The starting design was a 76-residue minibinder whose second and third helices lay against a largely helical surface of an HNH nuclease domain-containing protein from Komagataeibacter xylinus. Nothing was measured in a lab: every structure and outcome here was computed.

Target: MLEDTAIAHDITDILKSDVSETIKQRLVNARVGQGQFRENLLERWNNTCAVTGCRIPEVLRASHIKAWKHSNDIERLDVHNGILLAASLDALFDEYLVTFKNDGTMRVNGRIEKNDLDNLRIPQGVRIHFQDQTKVYLKAHQAEFEKTSNGNSFDW

Starting binder: SREARRLLREFNEVRDRVEREQSISLDDMKRLAELYLEYVAAGGSRVEAKLMFREILTLMQRYSEQQARREAEANQ

Folding the sequences together gives this model.
Amino acid sequence: MLEDTAIAHDITDILKSDVSETIKQRLVNARVGQGQFRENLLERWNNTCAVTGCRIPEVLRASHIKAWKHSNDIERLDVHNGILLAASLDALFDEYLVTFKNDGTMRVNGRIEKNDLDNLRIPQGVRIHFQDQTKVYLKAHQAEFEKTSNGNSFDW
Amino acid sequence: SREARRLLREFNEVRDRVEREQSISLDDMKRLAELYLEYVAAGGSRVEAKLMFREILTLMQRYSEQQARREAEANQ
């Protein structure tokens, strides 16, 4: 709901702006695509956080695995470039404080204390099934995680 | 609420005209998005609001495809 209304607000703002109708169409198309990406991820992940099992729609984020700013227009809309995460996990994932191995195991930046993961109620031992198409994008995220962690990490 | 029901009815009227005419304008897109936002602000049903939002995405996708097709035909 909150994400949906943010998208609708952006659409109205674009349509009220002074730019040409061609530019309005391009900007609206991009924002509609983001909305469709979220809807496709909700369906793909059965409205459930991949890690915690949370099903609260207002908490669920449609996270790009290969960062949006590094993705081209096709990759930004590809459902395989996405994972559905509760907000706290989305924040950790976006900051490269956590990543996922190809076998679905979560890796955590070593500067994060295990007690903080417990306090966030992030379960141990979760293994996410990733399709091969998603593993292509995971490689990009894993590379950024390695830069951020500088080899200091652990499996959760 | 009476306001939420009125907003939904108005939304459906725009949607039905767009479907009947197989044509959606930028003004129609703005109106649909505005009606959705007003419906949510008026405390409308969460289930219905989700359906309205999905409809907006579908209609705007169709509009984009129709405009691309019209531009391709005009350039022939």

From binder helix 2, L26 and K30 rested against target L15, while Y36, L37 and V40 gathered around target T5. From helix 3, F53, L57, M60 and Y63 followed a strip running from target I7 past V32 to Q25. Binder R46, K50 and R54 formed salt bridges with the target's acidic D4, E39 and E58. This design was the first lead.

## Round 1: K30->M/K50->V

The predicted effect of K30->M/K50->V on binding, judged against the current lead, was a large reduction. K30 had touched target L15 and K16, and K50 had bridged to target D4 and E39. The variant could not be placed reliably. Valine cannot form salt bridges, a plausible cost, but either edit could have been responsible.

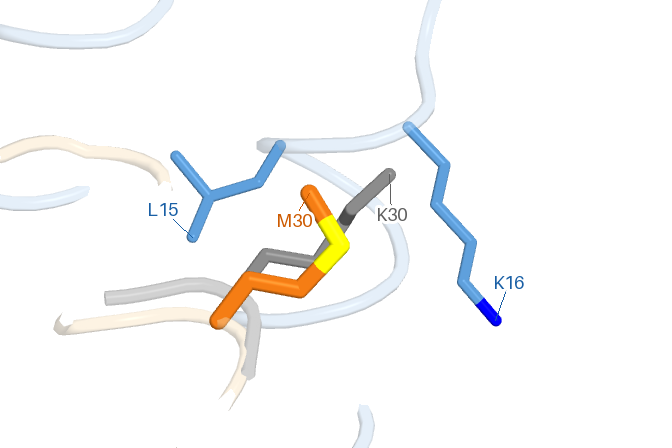
K30->M beside target L15 and K16, with the old side chain gray, the new one orange and target residues blue. Each close-up shows one of several predicted models, with close polar atoms joined by dashes; the text counts only contacts that most of the models share.

## Round 2: L26->K/M29->R

L26->K/M29->R came out far weaker than the current lead in the prediction. L26 had packed against target L15 and E21, while M29 grazed target L15 and V28. No convincing complex emerged, perhaps because two positive charges suited this partly greasy patch poorly.

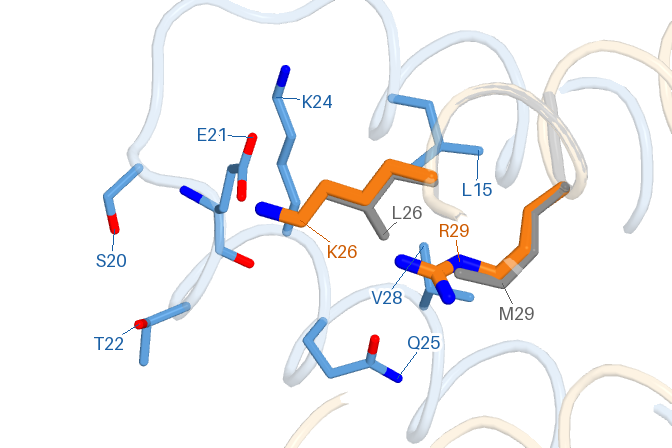
L26->K/M29->R laid onto the earlier pose, near target L15, E21, Q25 and V28.

## Round 3: L37->F

The L37->F variant was expected to bind much less strongly. Leucine had sat against target T5, A8 and H9, and with phenylalanine the binding arrangement became uncertain. A rigid ring may have been too bulky so close to the target helix.

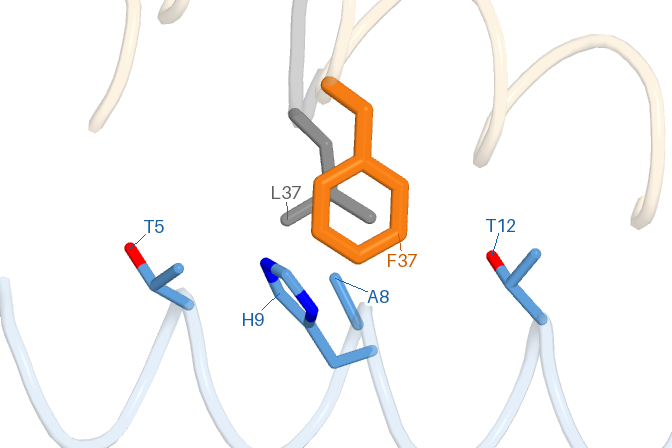
L37->F with target T5, A8, H9 and T12.

## Round 4: Y36->T

Y36->T was modelled as sharply affinity-reducing. The tyrosine had covered target D4, T5 and A8, and the variant found no dependable fit. Threonine kept a hydroxyl but presumably could not replace the ring's reach and broad packing surface.

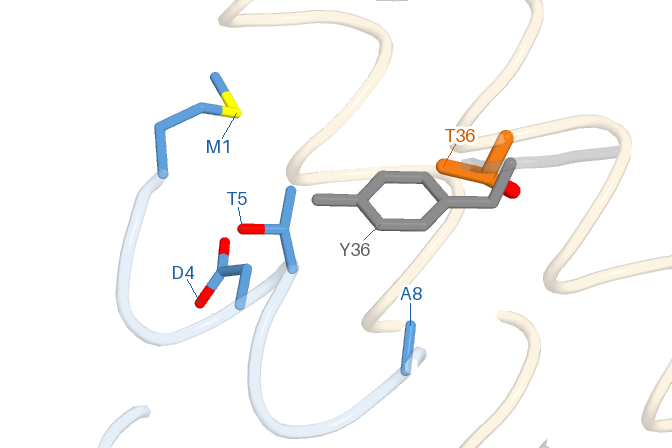
Y36->T laid onto the earlier pose, beside target M1, D4, T5 and A8.

## Round 5: E34->L/L37->N

The computed effect of E34->L/L37->N was a steep drop in binding. E34 had only brushed target T12 and K16, while L37 packed against target T5, A8 and H9. The variant's placement was unreliable. Removing an acid near a lysine or partly burying a polar amide could each have hurt.

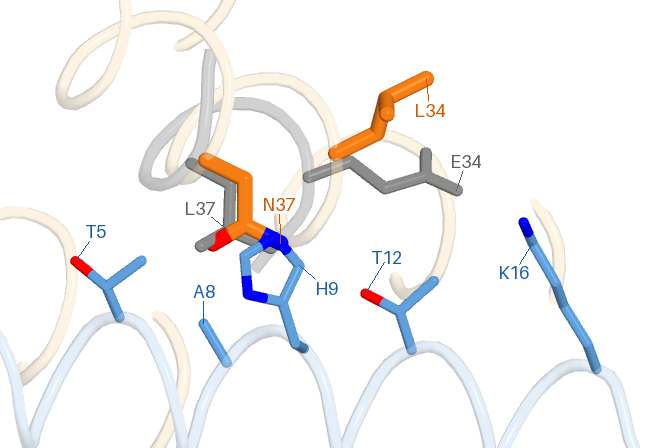
E34->L/L37->N near target T5, A8, H9, T12 and K16.

## Round 6: L37->I

L37->I and the current lead were predicted to be about equivalent. Isoleucine kept target A8 and H9 but not T5, which also slipped away from binder Y36 and V40. A similarly sized aliphatic side chain was apparently acceptable. The lead kept its leucine.

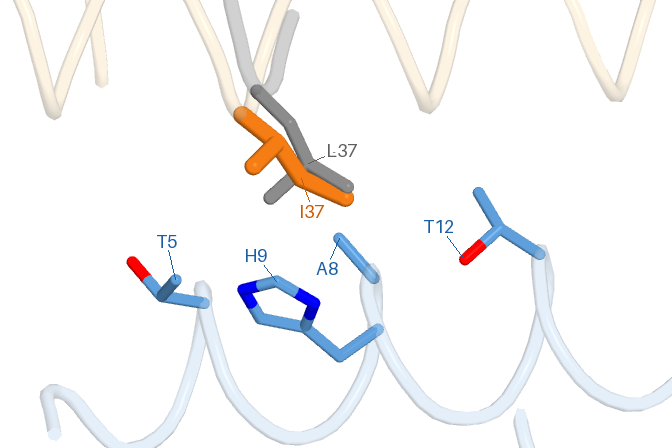
L37->I with target T5, A8, H9 and T12.

## Round 7: R46->A/F53->H

The R46->A/F53->H variant was expected to bind far less strongly. R46 had paired with target E58, and F53 had packed against target D4 and I7. Losing a charge and making the ring more polar left no trustworthy complex, and the two effects could not be separated.

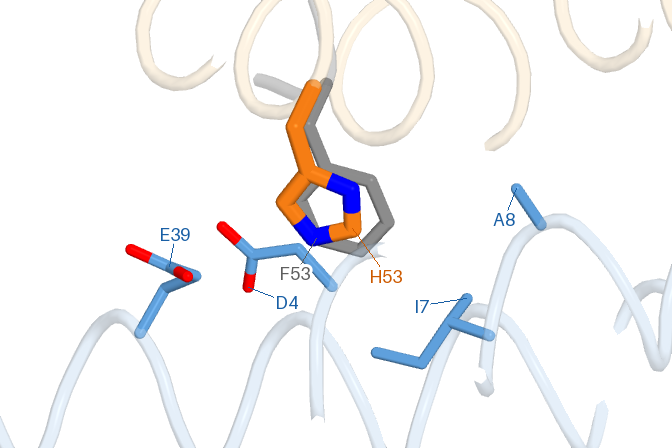
F53->H with target D4, I7, A8 and E39.

## Round 8: Y36->R/L37->M

Y36->R/L37->M was strongly affinity-reducing in the prediction. These neighbors had jointly covered target D4, T5, A8 and H9, and the variant did not settle convincingly on the target. Two long, flexible side chains may have matched that helix face poorly.

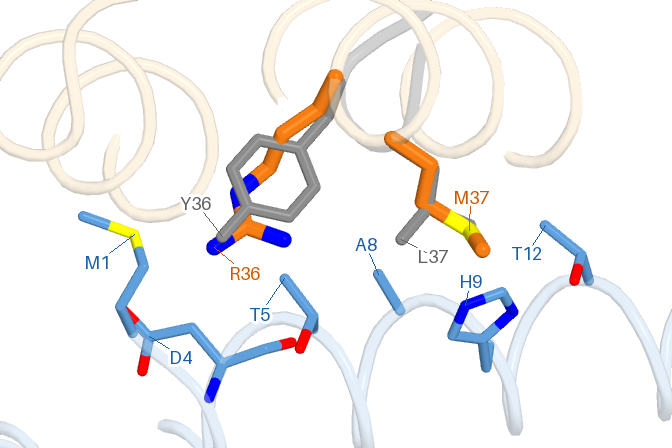
Y36->R/L37->M laid onto the earlier pose, near target D4, T5, A8 and H9.

## Round 9: L57->G

The modelled effect of L57->G on binding was a large reduction. Leucine had packed against target V32 and G35, whereas glycine merely skimmed target Q36. The salt bridges from binder R46 to target E58 and binder R54 to target E39 also disappeared, suggesting that this hydrophobic contact helped position helix 3.

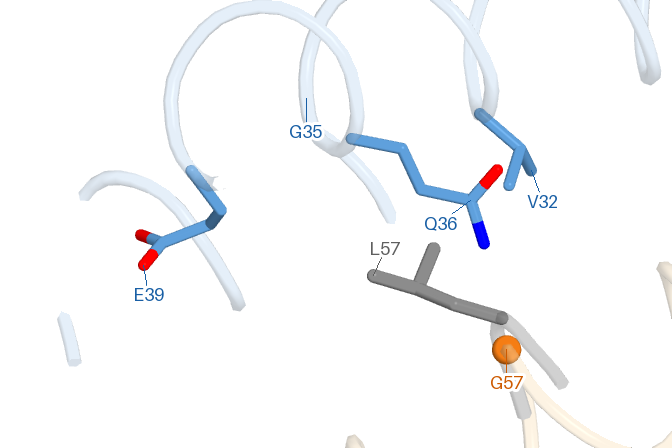
L57->G with target V32, G35, Q36 and E39.

## Round 10: Y36->R/R54->K

Y36->R/R54->K was predicted to be weaker than the current lead. R36 packed against target D4 and hydrogen-bonded to T5, but gave up A8. K54 hardly reached target E39, the arginine's former partner. Binder V40 also lost target T5, and binder K50 lost its bridge to target D4. The new hydrogen bond apparently did not cover these losses.

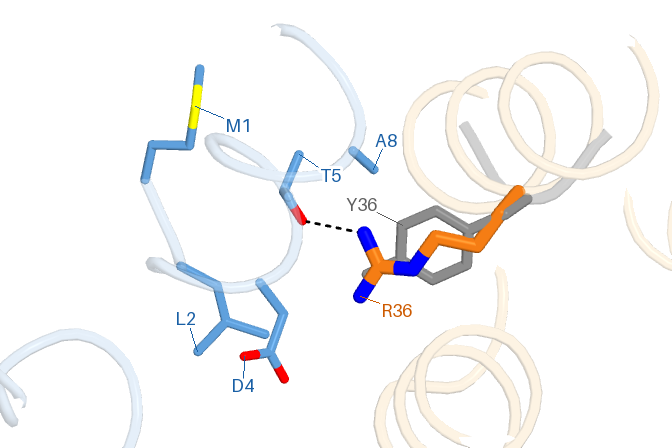
Y36->R near target D4, T5 and A8.

## Round 11: Y36->K/Y63->K

The Y36->K/Y63->K variant was computed to bind less strongly. K36 traded the ring's packing for a salt bridge to target D4 and a hydrogen bond to T5, while K63 still touched target Q25. Binder M60 gained target V28, but V40's packing and the R46–E58 and K50–D4 binder–target bridges were lost. The new lysine may simply have displaced K50 as D4's partner.

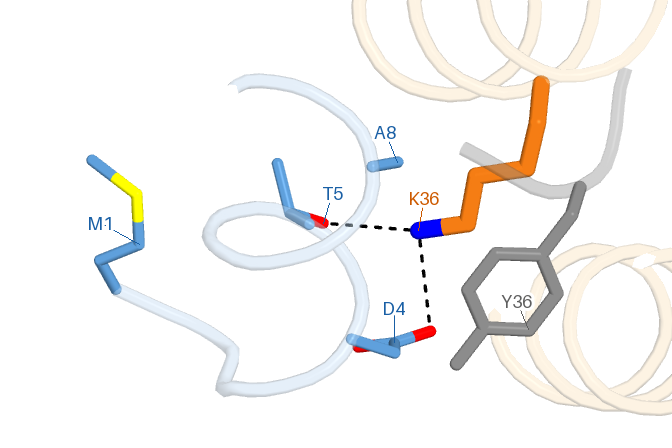
Y36->K near target D4, T5 and A8.

## Round 12: K50->N

K50->N was an affinity-reducing change in the prediction. Lysine had bridged target D4 and E39, while the shorter, neutral asparagine only grazed D4. This single edit suggested that the acidic patch favored a long, positive side chain.

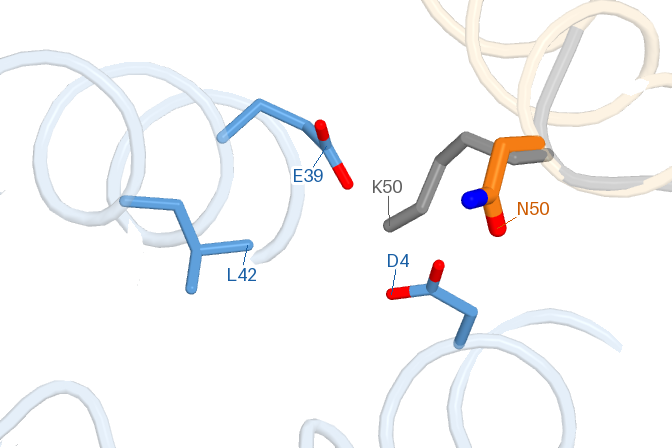
K50->N with target D4, E39 and L42.

## Round 13: S64->G/E71->L

The predicted effect of S64->G/E71->L on binding was an improvement. S64 had lightly touched target Q25 and N29, and G64 just brushed Q25. E71 had made no steady contact, but L71 packed against target E21, T22 and Q25. Binder L26 and M29 also gained target Q25, and binder N75 hydrogen-bonded to target T22.

Leucine plausibly added packing while removing a negative charge near target E21, and glycine may have allowed a closer approach. Neither was tested alone, and both were carried forward.

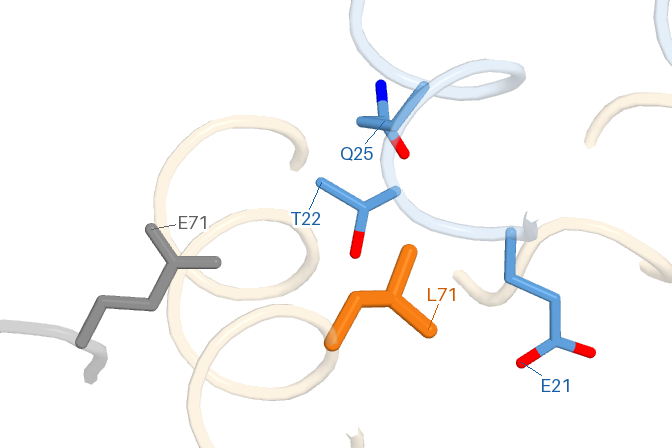
E71->L with target E21, T22 and Q25, the old binder laid onto the new pose.

## Round 14: M60->I

M60->I was modelled as roughly equivalent to the current lead. Methionine had contacted target V28 and V32, and isoleucine retained only V28. Staying hydrophobic may have been enough here. The edit was not kept.

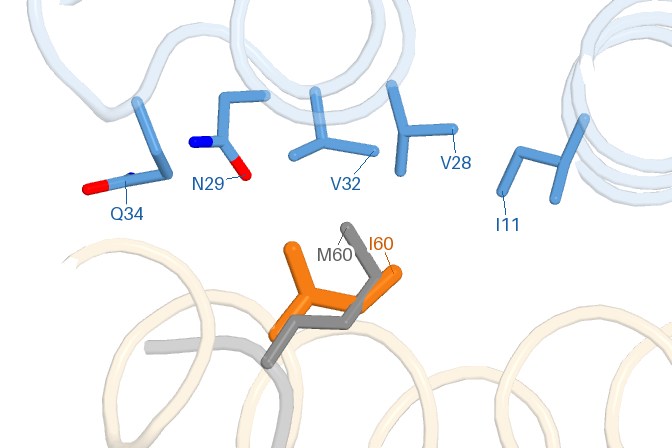
M60->I near target I11, V28 and V32.

## Round 15: Y36->L/G64->A

The Y36->L/G64->A variant was expected to bind much less strongly. Y36 had covered target D4, T5 and A8, with G64 just meeting target Q25. No reliable placement remained. Losing the ring fitted the earlier results at 36, although alanine's added methyl could also have contributed.

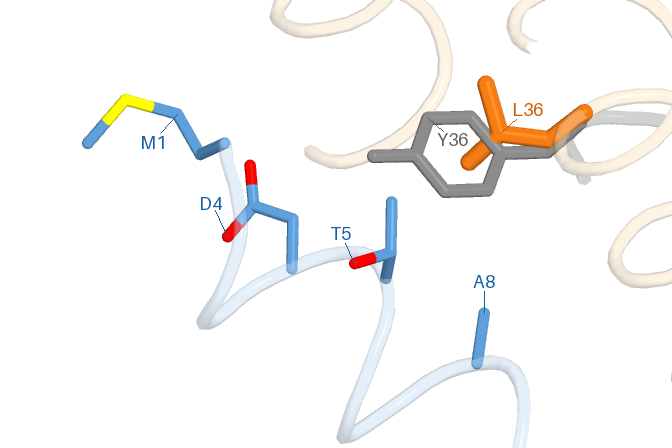
Y36->L laid onto the earlier pose, beside target M1, D4, T5 and A8.

## Round 16: M29->Q

M29->Q was predicted to be affinity-enhancing. Methionine had only packed against target Q25, whereas glutamine hydrogen-bonded to it, and binder A68 gained contact with Q25 too. A neutral amide of similar length likely gave that polar side chain a better partner. This variant became the current lead.

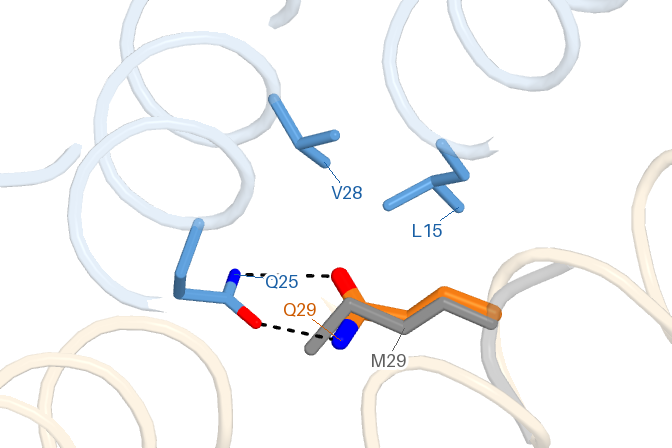
M29->Q with target L15, Q25 and V28.

## Round 17: K30->L

The computed effect of K30->L was a reduction in binding. Leucine kept target L15 and K16 and added T12. Salt bridges formed from binder E34 to target K16, and from binder K50 and R54 to target E39. However, binder A33, R46 and M60 lost their packing on target I11, M1 and V28, respectively. The binder may have shifted into a poorer fit, though the contacts alone did not settle it.

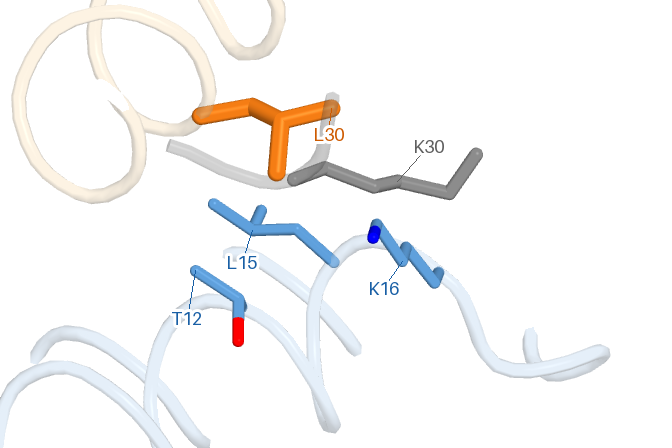
K30->L with target T12, L15 and K16.

## Round 18: K30->R

K30->R was about level with the current lead in the prediction. Arginine preserved the packing against target L15 and K16, despite bringing its charge close to that lysine. A long stem with a charged tip seemed to serve in either form. The lead retained K30.

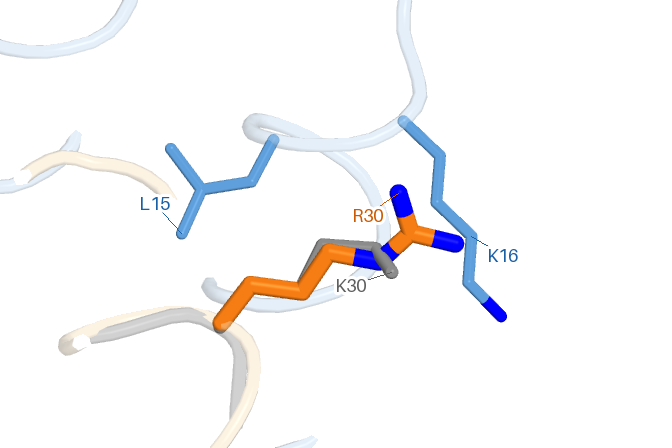
K30->R with target L15 and K16.

## Round 19: L37->G

The L37->G variant was expected to bind about as strongly as the current lead. Glycine abandoned leucine's contacts with target T5, A8 and H9, so the contacts did not explain the result. Perhaps this lead, with its added grip around target Q25, could spare that packing. The edit was not adopted.

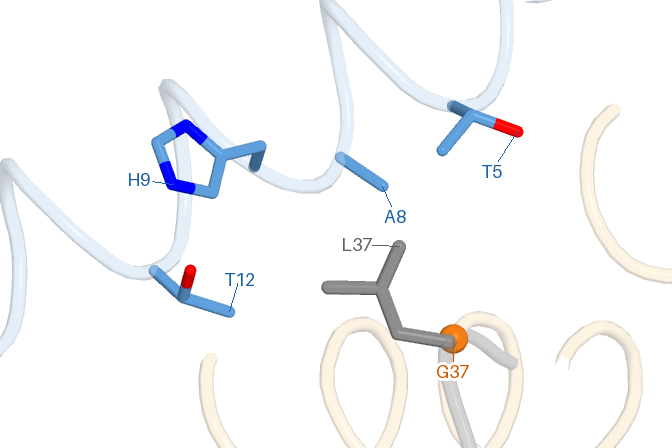
L37->G with target T5, A8, H9 and T12.

## The final design

The best design overall carried M29->Q/S64->G/E71->L. It was predicted to bind far better than the start, with a confidently modelled interface.

Final binder: SREARRLLREFNEVRDRVEREQSISLDDQKRLAELYLEYVAAGGSRVEAKLMFREILTLMQRYGEQQARRLAEANQ

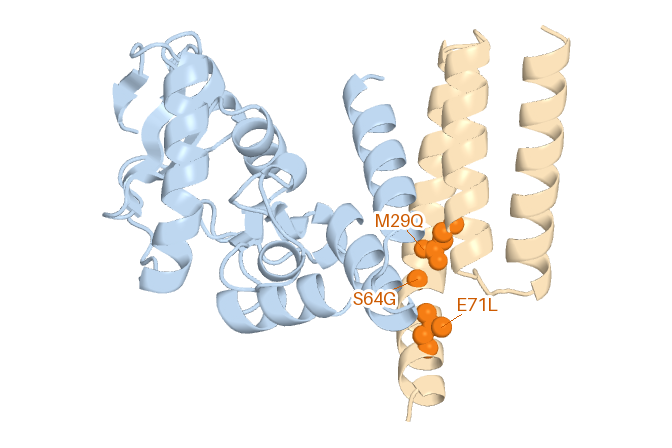
The final complex, with the target pale blue, the binder pale orange and side chains that differ from the start as orange spheres.

## What the predictions favored

Around target D4, T5 and A8, the predictions favored tyrosine at binder 36 and lysine at binder 50. Every variant replacing either fared worse, although only Y36->T and K50->N isolated those positions. Along target I7, I11, V28 and V32, the binder presented hydrophobic F53, L57 and M60. Removing the side chain at 57 was costly, whereas 60 tolerated isoleucine.

The gains clustered around target E21, T22 and Q25. There the predictions favored a hydrogen-bonding glutamine at binder 29 and the pairing of glycine at 64 with leucine at 71. In the final model, G64's backbone also hydrogen-bonded to target N29.

Beside target L15 and K16, binder 30 did better with lysine or arginine than with leucine. Binder 37 accepted isoleucine and, in the final background, glycine. The predictions argued against phenylalanine there, against adding positive charges at 26 and 29 together, and against trading the ring at 36 for polar contacts.